# A nanobody at the helix and strand of a DUF2325 domain

An isoleucine lay at the heart of the site chosen on this target, a DUF2325 domain-containing protein. It stood on a β-strand, joined by a short loop to a lysine-bearing helix, and offered both a hydrocarbon side chain for packing and a backbone for hydrogen bonding. The binder was a nanobody of 116 residues.

Target sequence: MSVVIIGGNDRMISEYKQICKEYQCKAKVFTQMPGNLKGQIGNPDLLVLFTSTVSHKMINSALKEASKKNLSIARCHSASSTALKSILSDHFIVS

Starting nanobody: QVQLVESGGGLVQPRGSLRLSCAASGFVSGIIYVSWYRQAPGKEREMVSTIILDTGITGYSDSVKGRFTISRDNAKNTVYLHMNSLKPEDTAVYYCNANWRGLRPWGQGTQVTVSS

In silico complex, binder last:
Amino acid sequence: MSVVIIGGNDRMISEYKQICKEYQCKAKVFTQMPGNLKGQIGNPDLLVLFTSTVSHKMINSALKEASKKNLSIARCHSASSTALKSILSDHFIVS
Amino acid sequence: QVQLVESGGGLVQPRGSLRLSCAASGFVSGIIYVSWYRQAPGKEREMVSTIILDTGITGYSDSVKGRFTISRDNAKNTVYLHMNSLKPEDTAVYYCNANWRGLRPWGQGTQVTVSS
């Protein structure tokens, strides 16, 4: 299973990856919008968008790409570990 | 949880028009975007059009560009597919699908038949 995270705190990247690993997911984390959004997000099983740390322009770009590629996308204002766990628990099983 | 119900399908003559509806109920605030798909007998389900509910940004497959228009009525929690200049190759079961909090609920589908 693969997850792409856009937004969040730079200081939490390792924690985001560890949380995803607990749900048997490989994670890519972009705390800033990548210059090549199409190429960098690929086709993950879930795109997670933390809106509190990204601009409206970045939010709209991510939504447009997700709808165009027909990707599952969850957005959440909070970028906490609790918010990520809540999102992942709706989609994946903890092992 | 959210439910999607398609309606508005039927039999139509070539070059005719039809409007499909996808009505959402339940926890509709979780819907980020809605897509229309279609599946003809013996073929894979294909994406037709998509709309992001907050922004109104739309997308279309090349096979329907210029003929189909997707729109929304957020007050009614309904997405429409306006189909114009219909061709026999548009004959299919049309499904709506939502990105609801990253989950992908499907409607039951509505049949569109374009007679020759």

All structures and outcomes described here were computed, and remain unverified by experiment. Residues are numbered sequentially along each chain, without an antibody numbering scheme.

In the starting model, the nanobody's CDR1 lay against that isoleucine, target I73, and its neighbours. CDR2 covered target L63, K64 and S67 on the helix and reached R75 on the strand. CDR3 ran along target N70, S72 and I73 and touched H91 on another helix. In each round, a script made replacements in the incumbent, the best design up to that point.

## Round 1: G102Y

When G102Y was introduced into the incumbent, predicted binding was greatly weakened. Binder G102, in CDR3, had hydrogen-bonded through its backbone to target S72 and to the backbone of target I73. With tyrosine there, no reliable complex emerged. Glycine permits close approach and unusual backbone angles, and a side chain probably interfered with one or both.

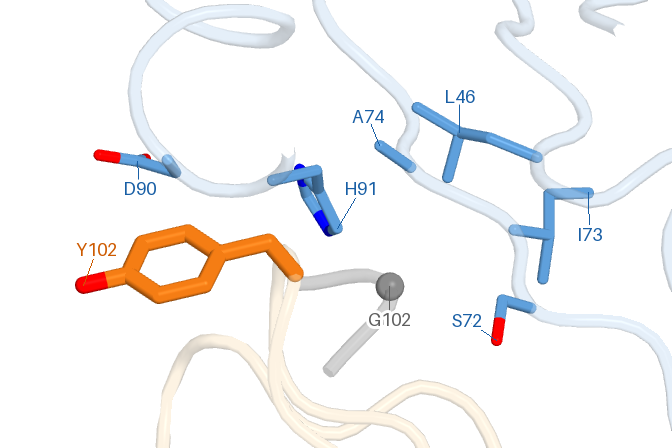
G102Y near target S72, I73 and H91, overlaid on the earlier pose, with the old side chain gray, the new one orange and target residues blue. The close-ups each come from a single predicted structure, whose polar contacts are dashed; the text counts only contacts that most of the models share.

## Round 2: Y33S and L103T

The combined Y33S and L103T change was predicted to hurt binding severely. Binder Y33, in CDR1, had rested against target A66, S67 and I73 while hydrogen-bonding to the backbones of A66 and L71. Binder L103, in CDR3, had leaned on target H91. The variant found no dependable pose. Serine keeps a hydroxyl but lacks tyrosine's reach, and threonine offers less hydrocarbon than leucine, so either could have been responsible.

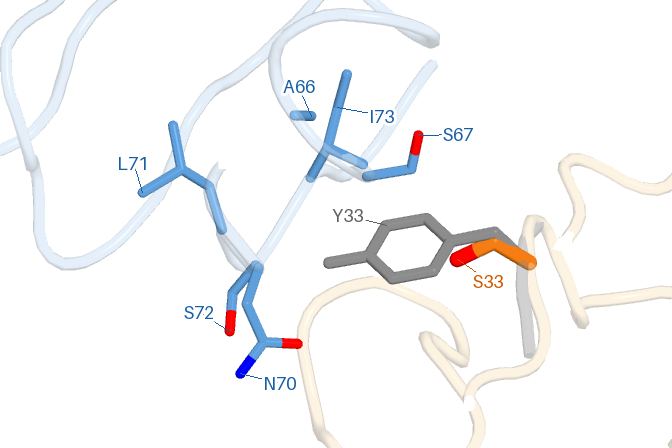
Y33S near target A66, S67, L71 and I73, overlaid on the earlier pose.

## Round 3: I32V and Y33Q

With I32V and Y33Q, predicted affinity decreased sharply. Binder I32 had nestled against target I73 and R75, and the altered CDR1 gave no convincing docked structure. Valine shortens isoleucine by a carbon, while glutamine can form hydrogen bonds but has no aromatic face. Thinner packing around I73 was a plausible cause, although the effects could not be separated.

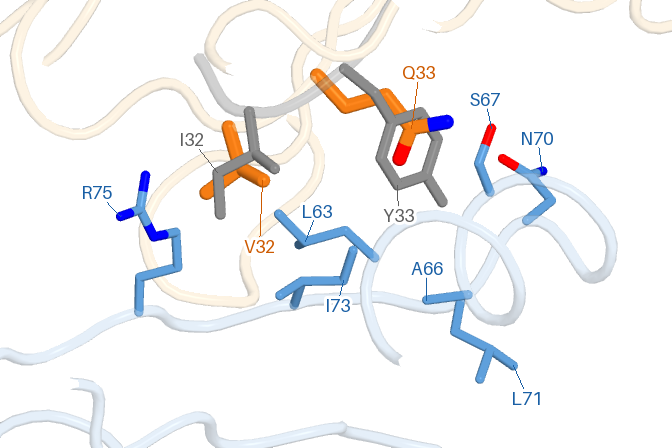
I32V and Y33Q beside target A66, S67, I73 and R75.

## Round 4: I57Y and G102I

Compared with the incumbent, I57Y with G102I produced much looser predicted binding. In CDR2, binder Y57 lay against target K64 just as isoleucine had. Binder I102, however, kept no lasting contact in place of glycine's backbone bonds.

The pose shifted. Binder Y37, in the framework, traded its hydrogen bond to target N70 for simple packing, binder I52 left target S67, and the backbone of binder R101 lost its bond to target H91. Round 1 made position 102 the likelier culprit, without clearing Y57.

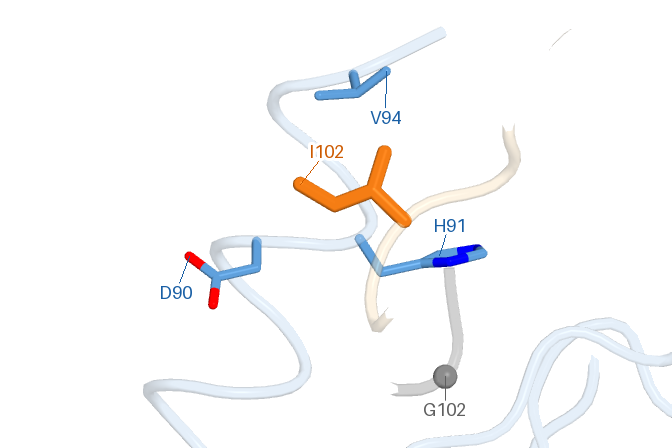
G102I near target D90, H91 and V94, with the old binder overlaid on the new pose.

## Round 5: I32A and N97D

Introducing I32A and N97D greatly weakened predicted binding, and the complex could not be placed with confidence. Alanine removed most of the side chain that had met target I73 and R75. Binder N97, in CDR3, had only grazed target N70, but aspartate added a charge that could be costly to bury. Neither replacement could be blamed individually.

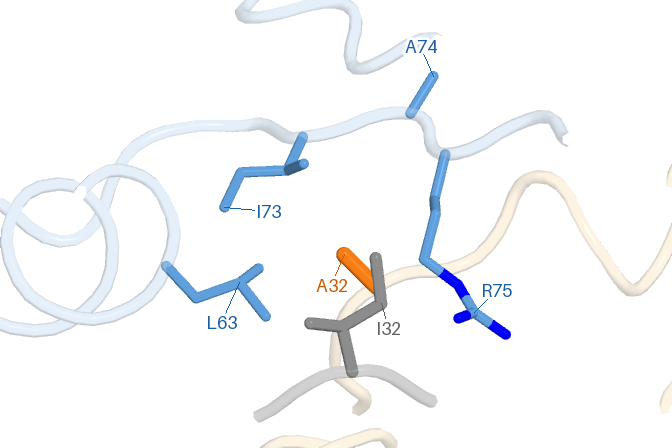
I32A beside target L63, I73 and R75.

## Round 6: G102K

The G102K change hurt predicted binding badly. No trustworthy pose remained to preserve the backbone bonds to target S72 and I73. Lysine is slimmer and more flexible than tyrosine, yet it fared similarly, suggesting that the difficulty extended beyond rigid rings.

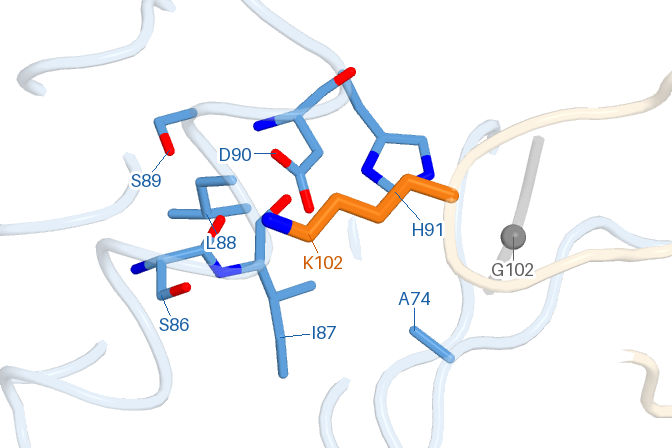
G102K near target A74, D90 and H91, overlaid on the earlier pose.

## Round 7: N99Y and R101Y

The predicted affinity of the N99Y and R101Y variant fell steeply. In CDR3, binder N99 had both touched target I73 and hydrogen-bonded to its backbone, while binder R101 had bonded to target H91 through its own backbone. The variant yielded no credible complex. Tyrosine could in principle retain the latter bond but could hardly copy asparagine's short amide, making position 99 a reasonable but unproven suspect.

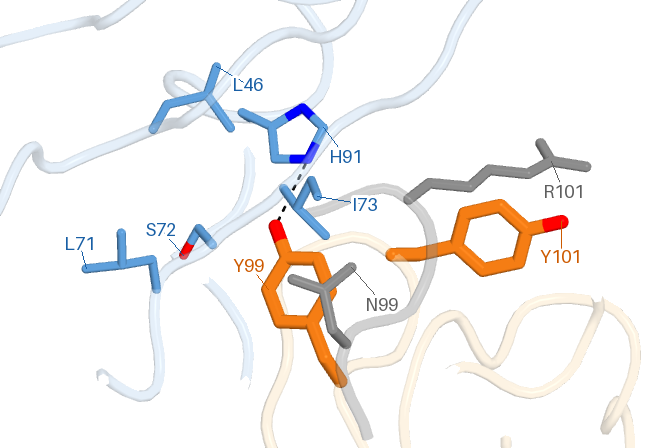
N99Y and R101Y near target S72, I73 and H91.

## Round 8: Y33Q and R104S

Y33Q with R104S produced far looser predicted binding than the incumbent. Binder R104, in CDR3, had hydrogen-bonded to target N70, including its backbone, and rested on target S72. Serine was probably too short to do the same, and glutamine again removed the ring at binder position 33. Both replacements withdrew support from the target's loop, and no secure pose was found.

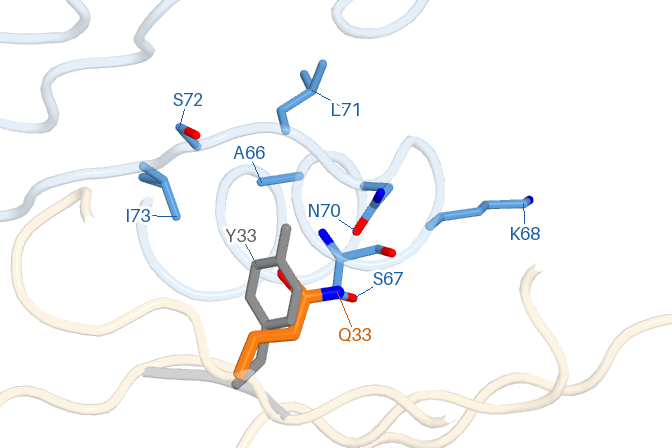
Y33Q near target A66, N70, L71 and I73, overlaid on the earlier pose.

## Round 9: I32E and G102V

When I32E and G102V entered the incumbent, predicted binding was much weakened, leaving the docking uncertain. Glutamate might have paired with target R75, but it also put a charge where isoleucine had met the nonpolar target I73. Valine added a branch beside the backbone that had bonded to target S72 and I73. Given earlier results at position 102, this round said little about glutamate itself.

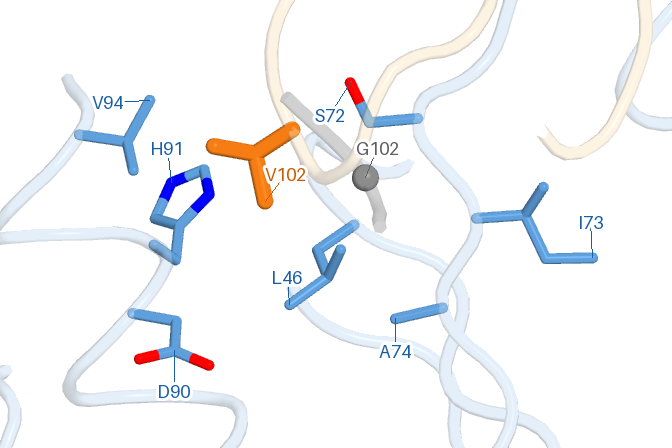
G102V near target S72, I73, A74 and H91.

## Round 10: G102R

The G102R change was computed to hurt binding heavily. The bonds to target S72 and I73 again gave way to an unresolved pose, although acidic target D90 lay nearby as a possible partner for arginine. Aromatic, branched and charged residues had all fared poorly here, consistent with a need for glycine's small size or backbone freedom.

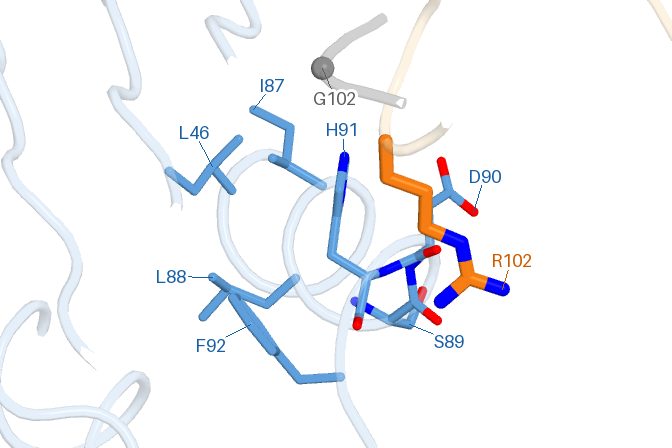
G102R near target L46, D90 and H91, overlaid on the earlier pose.

## Round 11: I52V and R104K

With I52V and R104K, predicted affinity increased, and the variant became the incumbent. In CDR2, binder V52 kept isoleucine's contact with target L63 but gave up target K64 and S67. Binder K104 preserved arginine's hydrogen bonds to target N70 while releasing target S72. Elsewhere, binder Y33 gained packing against N70.

Slightly smaller side chains may have let the surfaces settle together. The contacts did not fully explain the gain, however, and neither replacement was tested alone.

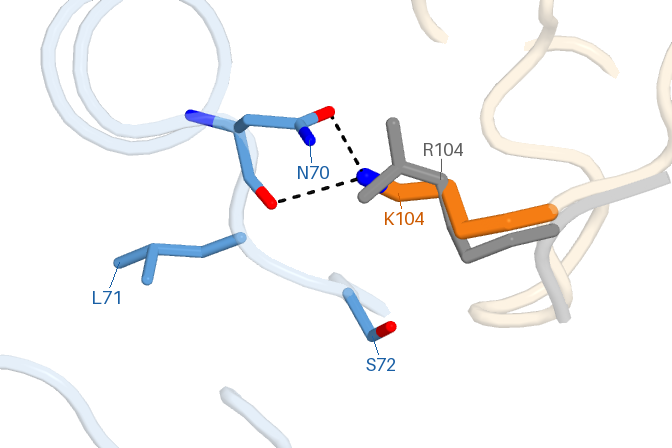
R104K beside target N70, L71 and S72.

## Round 12: I57W

Compared with the new incumbent, I57W produced tighter predicted binding and was carried forward. Binder I57 had touched only target K64, whereas tryptophan spanned K64 and K68, a helical turn apart. Lysines have long hydrocarbon stems beneath their charged tips, and a broad indole ring suits such a surface.

Elsewhere in CDR2, binder T50 gained a hydrogen bond to target S67, and binder T55 came to rest on target N60. This lone replacement apparently seated the loop more fully along the helix.

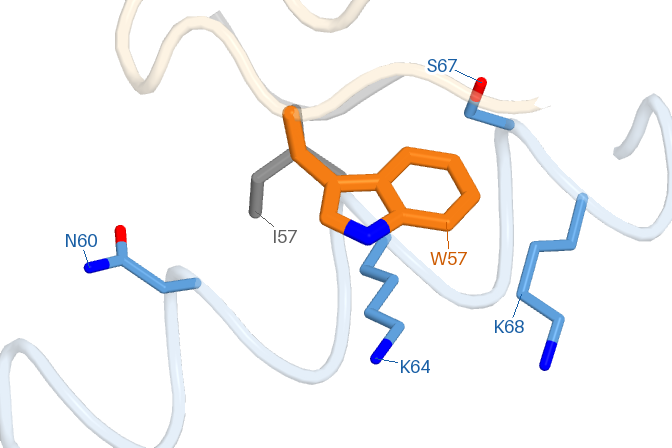
I57W beside target N60, K64, S67 and K68.

## Round 13: Y33M and L103R

When Y33M and L103R were introduced, predicted binding was drastically weakened, with no reliable pose. By this stage, binder Y33 also hydrogen-bonded to target N70. Methionine could supply hydrophobic bulk, but nothing like tyrosine's hydroxyl. Arginine meanwhile placed a charge where binder L103 had met target H91, so the loss could have arisen at either position.

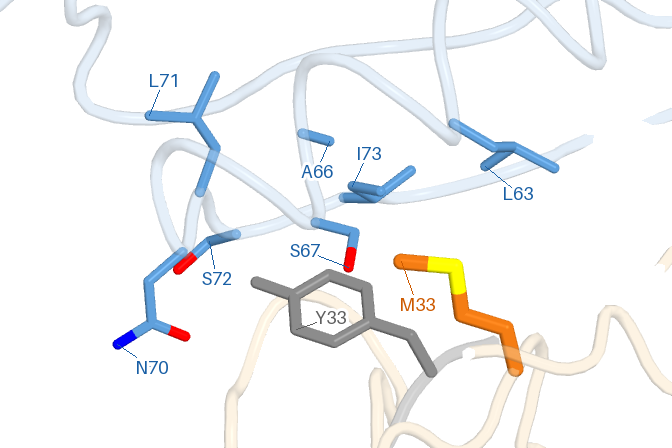
Y33M beside target A66, N70, L71 and I73.

## Round 14: Y33S and V52F

The Y33S and V52F change hurt predicted binding greatly, and no settled complex emerged. Serine removed the binder ring that had bridged the target's helix, loop and strand. Phenylalanine may have crowded the spot where binder V52 touched target L63. Every variant lacking Y33 had fared poorly, though always with a second replacement present.

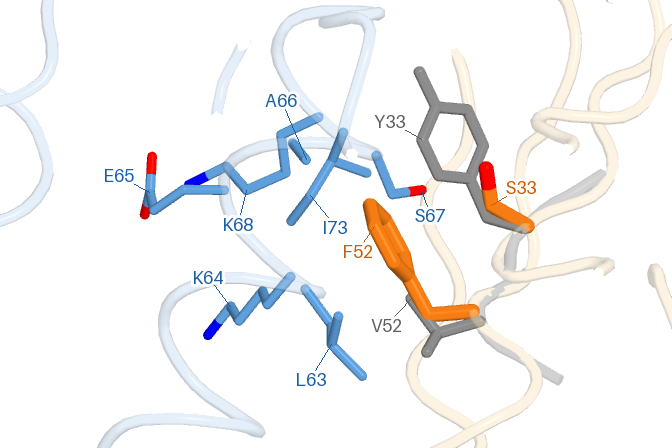
Y33S and V52F near target L63, K64, S67 and I73, overlaid on the earlier pose.

## Round 15: W57D and N99V

The W57D and N99V variant's predicted affinity decreased markedly, and its placement was doubtful. Aspartate offered a charge complementary to target K64 and K68 but surrendered the ring that had covered them. Valine resembles asparagine in size, yet its side chain cannot hydrogen-bond to the backbone of target I73. Either loss might have outweighed any electrostatic benefit.

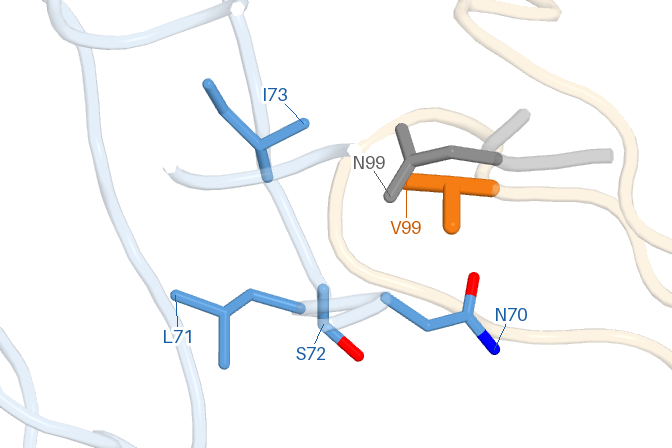
N99V beside target L71, S72 and I73.

## Round 16: D54N and N99S

Against the incumbent, D54N with N99S produced much looser predicted binding and no convincing pose. Binder D54, in CDR2, had formed a salt bridge with target R75, which neutral asparagine could not reproduce. Serine kept binder position 99 polar but probably fell short of the target I73 backbone. Their separate costs remained unknown.

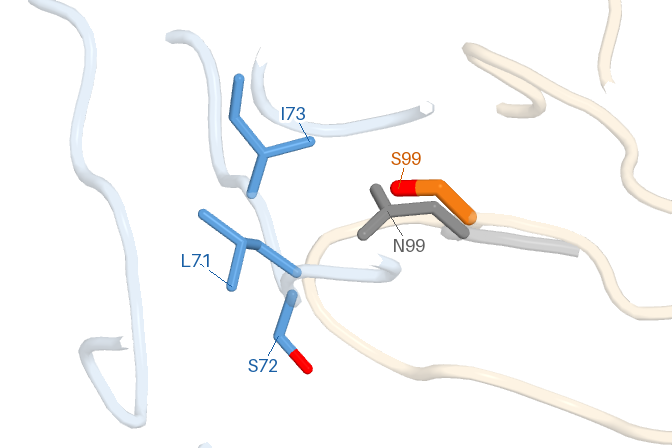
N99S beside target L71, S72 and I73.

## The resulting design

The best design was that of round 12, carrying I52V, I57W and R104K. It had a confidently modelled interface, and its predicted binding far surpassed that of the starting nanobody.

Final nanobody: QVQLVESGGGLVQPRGSLRLSCAASGFVSGIIYVSWYRQAPGKEREMVSTIVLDTGWTGYSDSVKGRFTISRDNAKNTVYLHMNSLKPEDTAVYYCNANWRGLKPWGQGTQVTVSS

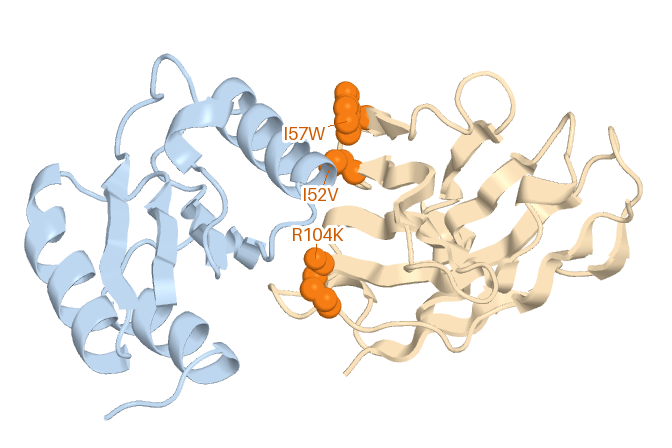
The whole final complex, with the target pale blue, the binder pale orange and side chains differing from the start as orange spheres.

## What the target wanted

Along the target's strand, the predictions favored glycine at binder position 102, whose backbone met target S72 and I73. They also supported a short amide at 99 for the I73 backbone, a branched hydrophobe at 32 against I73 and R75, and an acid at 54 for R75. Tyrosine at binder position 33 tied helix, loop and strand together, and leucine at 103 covered target H91. Of these preferences, only glycine's was tested in isolation.

Along the helix, the predictions favored tryptophan at binder position 57, across target K64 and K68, supported by threonines at 50 and 55. Valine at 52, against target L63, was favored jointly with lysine at 104, which joined binder Y37 in bonding to target N70.

The predictions argued against bulky side chains at 102, and more tentatively against removing the tyrosine at 33, shrinking 32, or giving up the amide at 99 or the charge at 54. They favored preserving the close fit at the strand while broadening contact along the helix.